The binder covered a helical face of its target, a DUF6932 family protein from Methanobrevibacter, where leucines and isoleucines lay among charged side chains, and extended onto nearby loops, strands and the N-terminus. All structures were modeled rather than measured, so every effect on binding described here is a prediction.

Target sequence: MKIKKFNGFDEKGYLPYGIYNMSLEESESIFSEDSTKRREILKEYKKHLSEIKNTGYYLDHWIDGSFVTAKENPSDIDTLTEFDGEKIDANNDKQKIDYLINNSKSKTNGLCHSWRVYRYPASDEKKYKAYLTAKLRILIELFSSDKDEIPKGIVHLIEATS

Starting minibinder sequence: MKIFKSLLDFLYEFLDIDDEEFEELIEEYNKVKDNPVKKRRFLLNLVERAEEYGVSDEKIIKFLEYVLKDFFGDEEEER

Computed backbone of the complex, before any changes:
């Protein structure tokens, strides 16, 4: 899977298979067609993303779902957050993080569906293996294809450099 | 092909399979190798087999890191 710059959607309205490194502002500019539905999805997503970042455990973030397609009225945005598993364990905060993530769909009226993985260092072999397995299954099986296994691109959310 | 050589090494060194089993796996891989999502799913499913055969976490991690590098677009590794 290649890192790509956005240069239009494919014939199915998908990002061509690849990884697209984008800031939140770039994502809004590309995917925020002037529609009430997209504005509603974006509003709930930003609120959720702010809550995620305010945990203090945020390491990395991925975006998928119909929001990152050419669909005129997308139904949702899907997200994957990588959290600092060691800090969470040290503070005994796993239930807090799982509550935030597992309730995203109900709290956003189905607009934002959130997943998470806990990142661990390679020195903790068992947990590192579990982290790699979970991350790859979500990115490969849930984010990088549609229900008919047609490959599509995904967005890697990065911090703006300006 | 680098990805095929790594799969071959993984199958023979890390799984207790015979030649018939190996040929069946290669046939399955050939059915999916042109769809990058199905190909990577097939590779992830081999990890579950490796765990059932008692392959060490260190070796499984090296294979998972290889799949991760393939996912992030090491172009030379996919040919």
């Amino acid at each position: 899977m290649k890192i790509k710059k956005f240069n239009g959607f494919d014939e199915k309205g998908y990002l061509p298979y690849g990884i697209y490194n984008m800031s939140l502002e770039e994502s809004e500019s590309i995917f925020s067609e002037d529609s009430t539905k997209r504005r509603e999805i974006l509003k709930e997503y930003k609120k959720h993303l702010s809550e995620i970042k305010n945990t203090g455990y945020y390491l990395d973030h991925w975006i998928d779902g119909s929001f990152v397609t050419a669909k005129e009225n997308p139904s949702d945005i899907d997200t994957l957050t990588e959290f600092d598993g060691e800090k969470i364990d040290a503070n005994n905060d796993k239930q807090k993080i799982d509550y935030l993530i597992n309730n995203s769909k109900s709290k956003t009226n189905g607009l934002c569906h959130s997943w998470r993985v806990y990142r661990y260092p390679a020195s903790d072999e068992k947990k590192y293996k579990a982290y790699l397995t979970a991350k790859l299954r979500i990115l490969i099986e849930l984010f990088s294809s549609d229900k008919d296994e047609i490959p599509k691109g995904i967005v890697h959310l990065i911090e703006a450099t300006s | 092909m680098k990805i095929f050589k790594s799969l071959l090494d993984f199958l023979y060194e890390f799984l207790d399979i015979d030649d018939e089993e190996f040929e069946e796996l290669i046939e399955e891989y050939n059915k999916v190798k042109d769809n990058p999502v199905k190909k990577r799913r097939f590779l992830l499913n081999l990890v579950e087999r490796a765990e059932e055969y008692g392959v060490s976490d260190e070796k499984i991690i090296k294979f998972l890191e290889y799949v991760l590098k393939d996912f992030f677009g090491d172009e030379e590794e996919e040919r």

The 79-residue binder engaged mainly through helices 3 and 4. Helix 3 faced target Y17, R137, I140 and E149, while helix 4 ran from target E125 past L132 and L136 to M1. In each trial, a script made several replacements in the parent, the best design up to that point.

## Trial 1: Along helix 4

D57→F, E65→Q, L68→I and F72→L were together disfavored by the calculation. F57 lay against target K126 and K129 but lacked the aspartate's salt bridge to K129. The other positions kept their partners, making that lost charge pair a plausible cause.

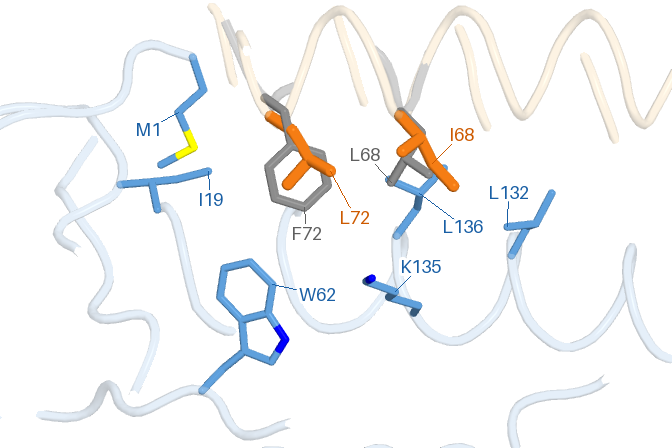
F72→L and L68→I near target I19, W62 and L136, with old side chains gray, new ones orange and target residues blue. Each close-up shows one of several predicted models, with close polar atoms joined by dashes; the discussion ignores those that don't recur across predictions.

## Trial 2: Positions 35, 38, 60 and 64

The variant with N35→Y, K38→Y, I60→E and L64→F was far inferior by the score. In the parent, N35 and K38 engaged target E149, while I60 and L64 rested on target K129 and L132. The variant could not be placed reliably, so no new contacts were available to explain the result.

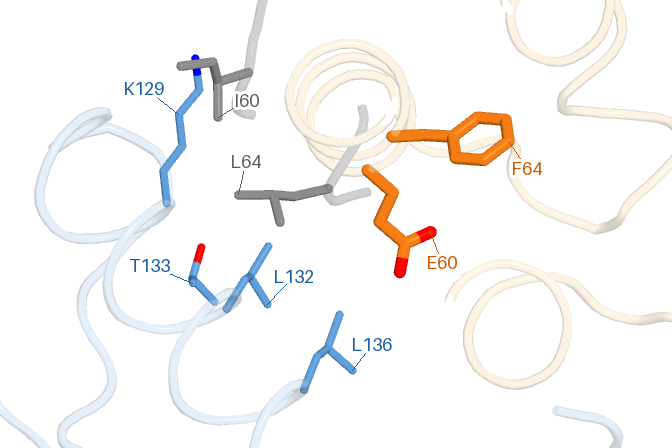
L64→F and I60→E beside target K129 and L132.

## Trial 3: Positions 48, 51, 61 and 64

E48→D, E51→A, I61→Y and L64→V were computed to be strongly unfavorable. The glutamates had formed salt bridges with target R137 and K129, and I61 and L64 had fitted against the target helix. Shortening the former and reshaping the latter may have spoiled the fit, but no dependable complex emerged.

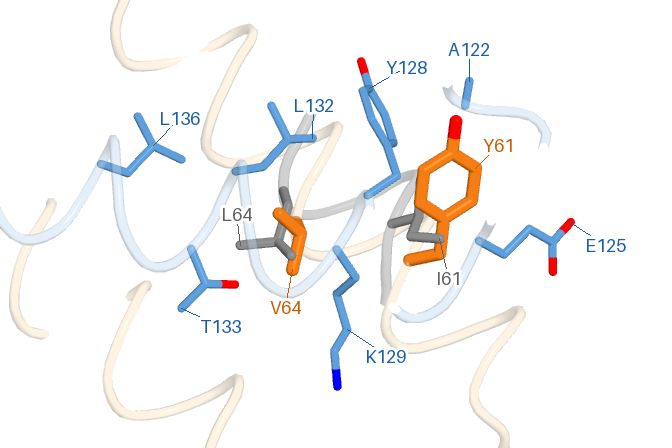
I61→Y and L64→V against target Y128, K129 and L132.

## Trial 4: Proline and acidic positions

The calculation strongly disfavored P36→E, D57→W, E58→N and D70→Y. Position 36 kept target Y17 but lost P151, and W57 contacted target K126 and K129 without the former salt bridge. Positions 58 and 70 behaved as before, which suggested that the cost lay at 36 or 57.

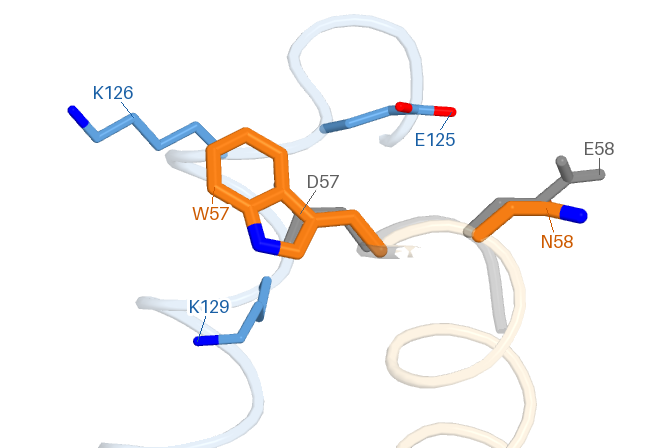
D57→W and E58→N near target E125, K126 and K129.

## Trial 5: Smaller side chains

K38→Q, L64→A and F71→A gave a design inferior by the score. F71, on helix 4, had reached target M1, I19, L139, I140 and I154, whereas alanine only grazed M1 and lost the backbone hydrogen bond to it. A64 still met target L132, but Q38 gave up the salt bridge to target E149. Reduced nonpolar coverage probably contributed.

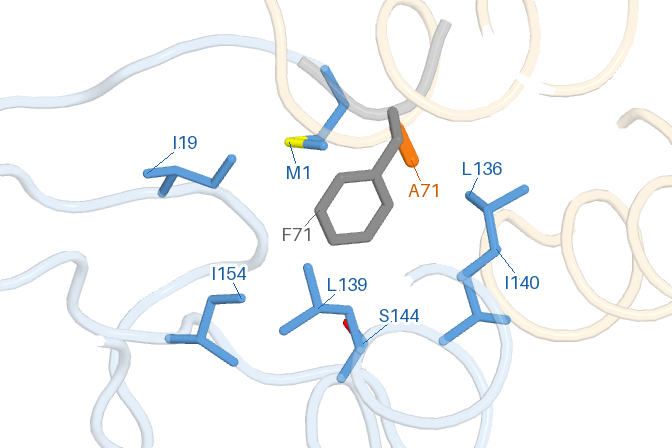
F71→A among target M1, I19, L139 and I140.

## Trial 6: Aliphatic replacements

With I61→V, V67→L, F71→V and E75→L, the design was about level by the score, and the parent was retained. V71 contacted only target I140, V61 lost target E125, and L75 had no lasting partner. L67 stayed on target L136, now joined by binder L64, perhaps offsetting the losses.

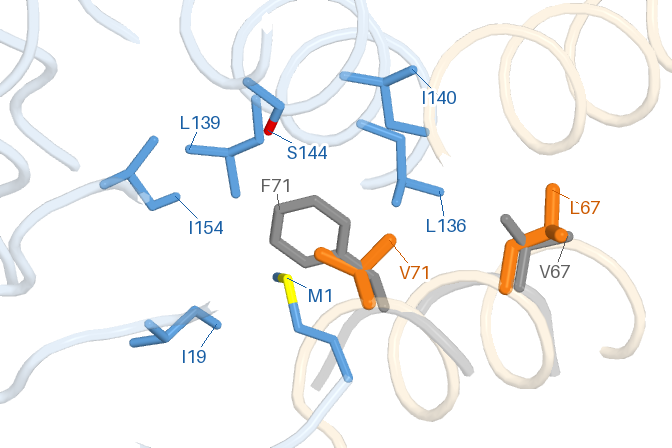
F71→V and V67→L near target L136, L139 and I140.

## Trial 7: Tryptophans at the center

L44→W, L64→W and E75→D were heavily disfavored by the calculation. Both leucines had rested on the middle of the target helix. W44 and W64 added hydrogen bonds to target E141 and T133, respectively, but position 44 lost target I140, and binder N35 and K38 released target E149. The bulky rings may have displaced the neighboring interface.

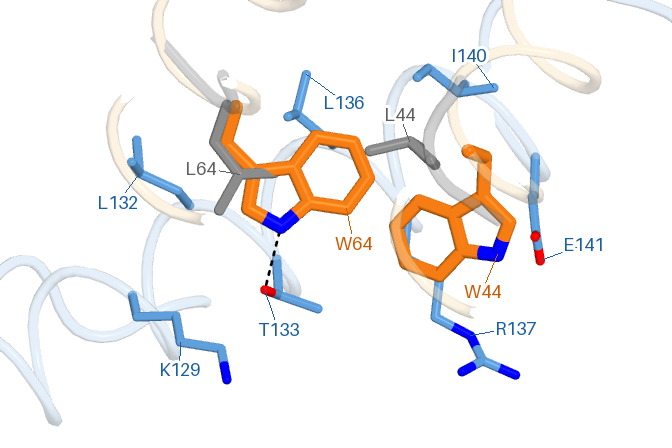
L44→W and L64→W around target T133, L136 and E141.

## Trial 8: Positions 44, 45 and 75

The combination of L44→R, N45→Y and E75→K was computed to be unfavorable. R44 paired with target E141 but brought its positive charge close to target R137. That arginine lost both its hydrogen bond from position 45 and its salt bridge with binder E48, which likely outweighed the new pairing.

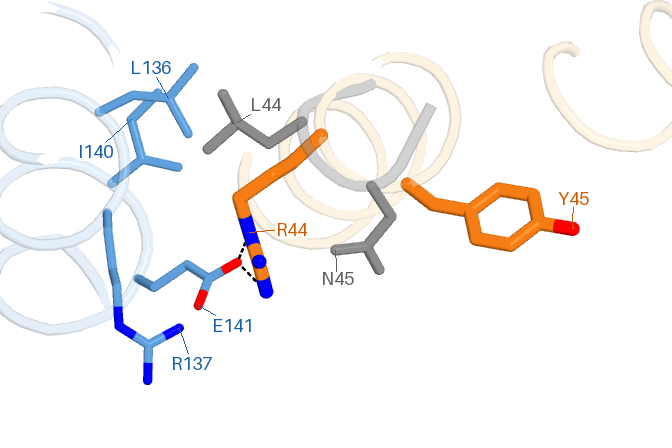
L44→R and N45→Y beside target R137 and E141.

## Trial 9: Positions 41, 58 and 72

R41→K, E58→K and F72→L were favored by the calculation and carried forward. K41 preserved the salt bridge to target E149 and settled against E141, although binder K38 lost its own bridge. K58 contacted target E125, which glutamate had only brushed, and the backbone of binder L44 gained a hydrogen bond to target R137. L72 drew back from target I19 and W62. Lysines plausibly suited these acidic neighbors, but no replacement was tested alone.

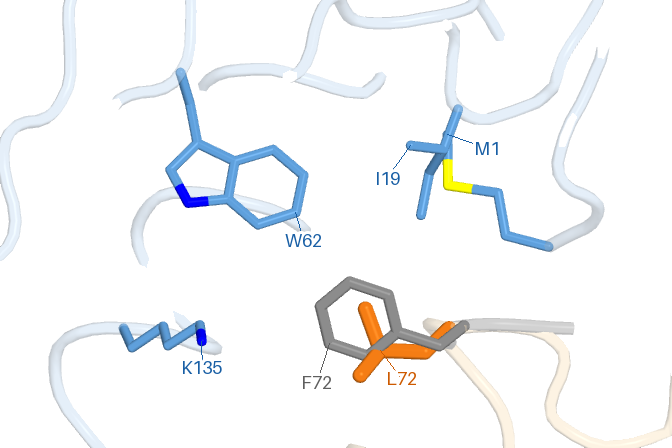
F72→L near target M1, I19 and W62.

## Trial 10: Acidic to hydrophobic

Against the new parent, E48→W, D70→L and E76→F were inferior by the score. Tryptophan could not keep the salt bridge to target R137, which also lost its bond to the binder's L44 backbone. L70 retained the backbone bond to target M1 and position 76 remained unengaged, pointing tentatively to position 48.

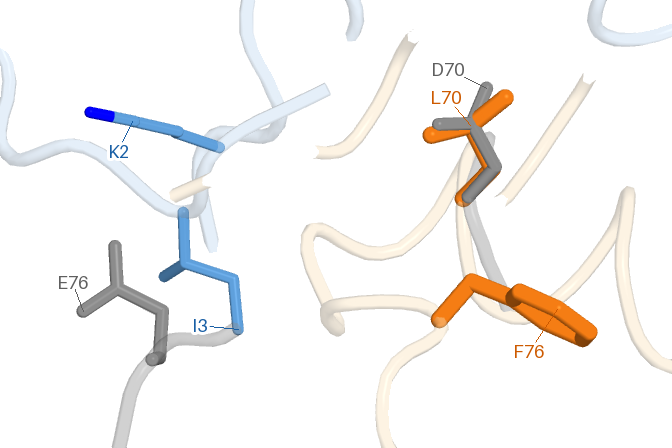
D70→L and E76→F with target K2 and I3.

## Trial 11: Positions 44, 48 and 58

The calculation disfavored L44→K, E48→Q and K58→Q. K44 exchanged leucine's contacts with target L136, R137 and I140 for a salt bridge to E141, and neutral Q48 let go of target R137. A new hydrogen bond from Q58 to target E125 apparently did not compensate.

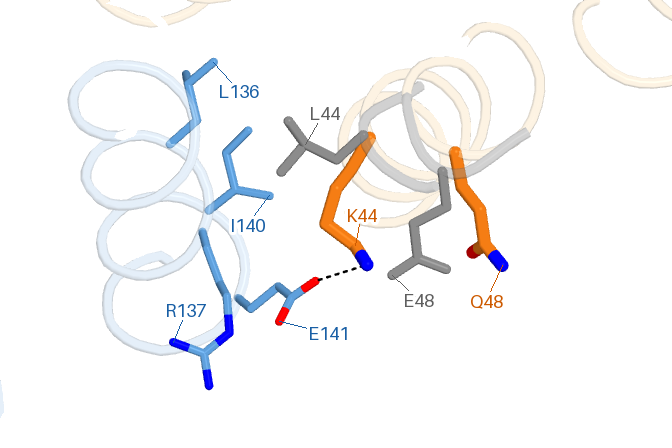
L44→K and E48→Q near target R137, I140 and E141.

## Trial 12: Positions 40, 71 and 72

R40→N, F71→V and L72→F were computed to be unfavorable. N40 still hydrogen-bonded to target Y17 but no longer lay against it, and V71 lost target L139 and I154. The restored F72 spread across target M1, I19, W62, L136 and L139, seemingly without repaying those losses.

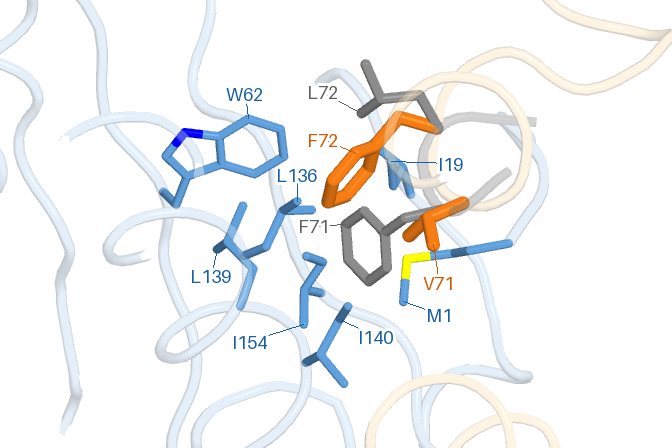
F71→V and L72→F among target I19, W62, L139 and I140.

## Trial 13: Positions 36, 38, 61 and 65

P36→M, K38→N, I61→H and E65→G left the design much inferior by the score. P36 and K38 had touched the target's loops, and I61 and E65 had held target Y128. Glycine may also have destabilized helix 4, although the modeled placement was too uncertain to identify a cause.

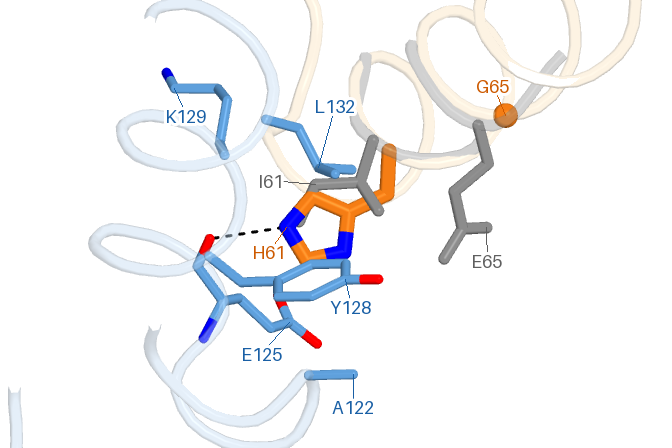
I61→H and E65→G beside target E125, Y128 and K129.

## Trial 14: Helices 1 and 4

The design bearing K5→E, S6→R, V67→L and F71→V was superior by the score and became the parent. The longer L67 reached target I140 as well as L136. V71 gave up target I154 but covered L136, L139 and I140 and kept its backbone bond to M1. Enlarging one side chain may have complemented shrinking its neighbor a turn away. However, the same pair had brought no net gain among different replacements in trial 6, and E5 and R6, though lacking stable target contacts, could have acted indirectly.

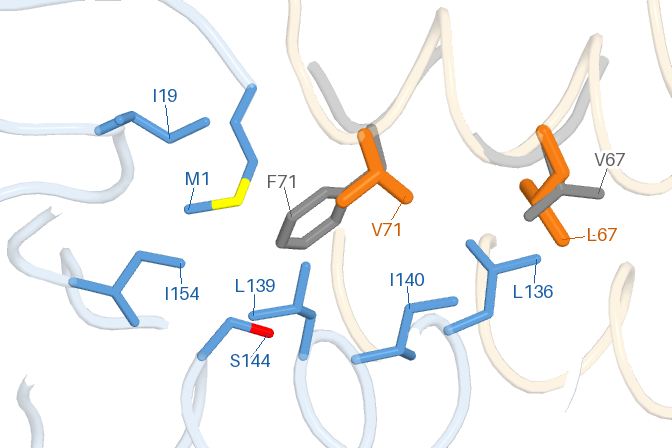
F71→V and V67→L against target L136, L139 and I140.

## Trial 15: Positions 65, 68 and 72

E65→Q, L68→F and L72→I were disfavored by the calculation. Q65 kept only its hydrogen bond to target Y128, F68 lost target K135, and I72 left target W62. Binder V71 and G73 also lost their backbone bonds to target M1, suggesting that the end of helix 4 had shifted.

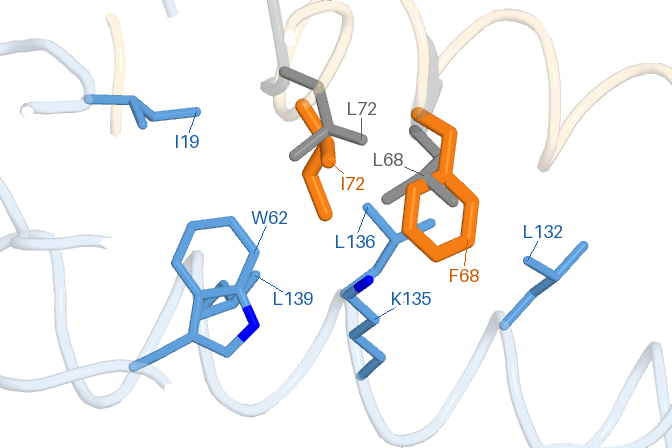
L72→I and L68→F near target W62, K135 and L136.

## Trial 16: Positions 36, 40, 48 and 57

Together, P36→L, R40→E, E48→M and D57→Y were computed to be unfavorable. L36 lost target P151, and E40 lost target Y17. M48 and Y57 touched target T133 and K129, but the salt bridges from both positions were gone. Packing appeared to be a poor substitute for these polar interactions.

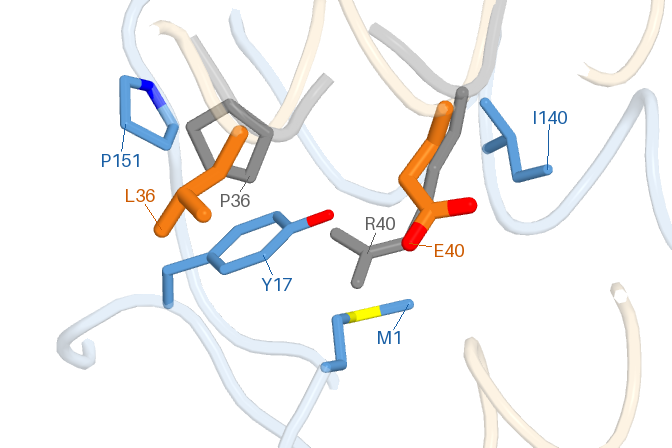
R40→E and P36→L beside target Y17, I140 and P151.

## Trial 17: Positions 38, 44, 61 and 64

K38→M, L44→V, I61→L and L64→I proved far inferior by the score. M38 and V44 kept their partners, whereas L61 lost target E125, I64 lost target L136, and binder N45 lost its hydrogen bond to target R137. These modest changes did not fully explain so large an effect, though β-branched valine and isoleucine generally suit helices less well than leucine.

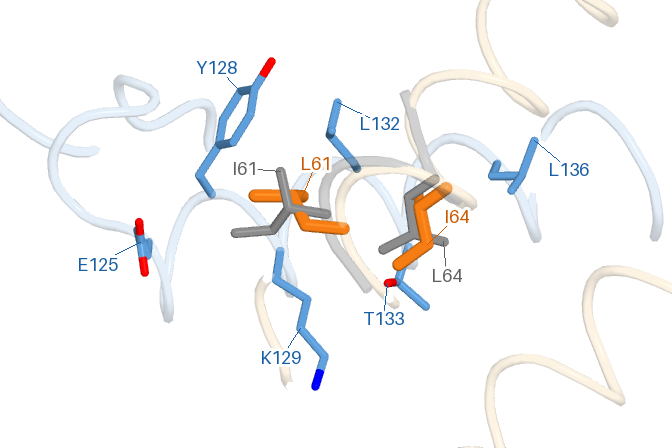
I61→L and L64→I along target Y128, K129, L132 and L136.

## The final design and the target's preferences

The best design came from trial 14. It carried K5→E, S6→R, R41→K, E58→K, V67→L, F71→V and F72→L, was superior to the start by the score, and had a confidently predicted interface.

Final sequence: MKIFERLLDFLYEFLDIDDEEFEELIEEYNKVKDNPVKKRKFLLNLVERAEEYGVSDKKIIKFLEYLLKDVLGDEEEER

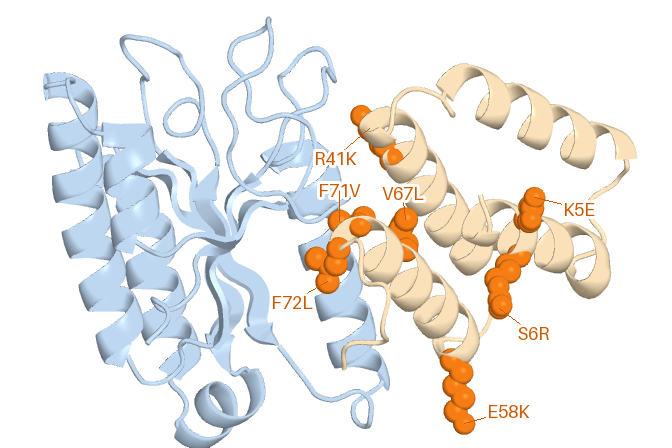
The final complex, with the target pale blue, the binder pale orange and side chains that differ from the start as orange spheres.

Because replacements always came in groups, preferences at single positions remained inferences. The predictions favored an aliphatic center, with binder L44, I61, L64 and L68 along the target helix, L67 paired with V71 over target L136, L139 and I140, and backbone bonds from the end of helix 4 to target M1. Around it they favored complementary polar side chains: R40 at target Y17, N45 and E48 at target R137, E51 and D57 at target K129, and lysines 41 and 58 at target E149 and E125.

The predictions weighed against bulky, charged or β-branched residues in place of L44, and against every alternative tried for L64. Designs that replaced P36 or R40, cut position 71 down to alanine, or gave up the salt bridges of E48 or D57 were likewise disfavored.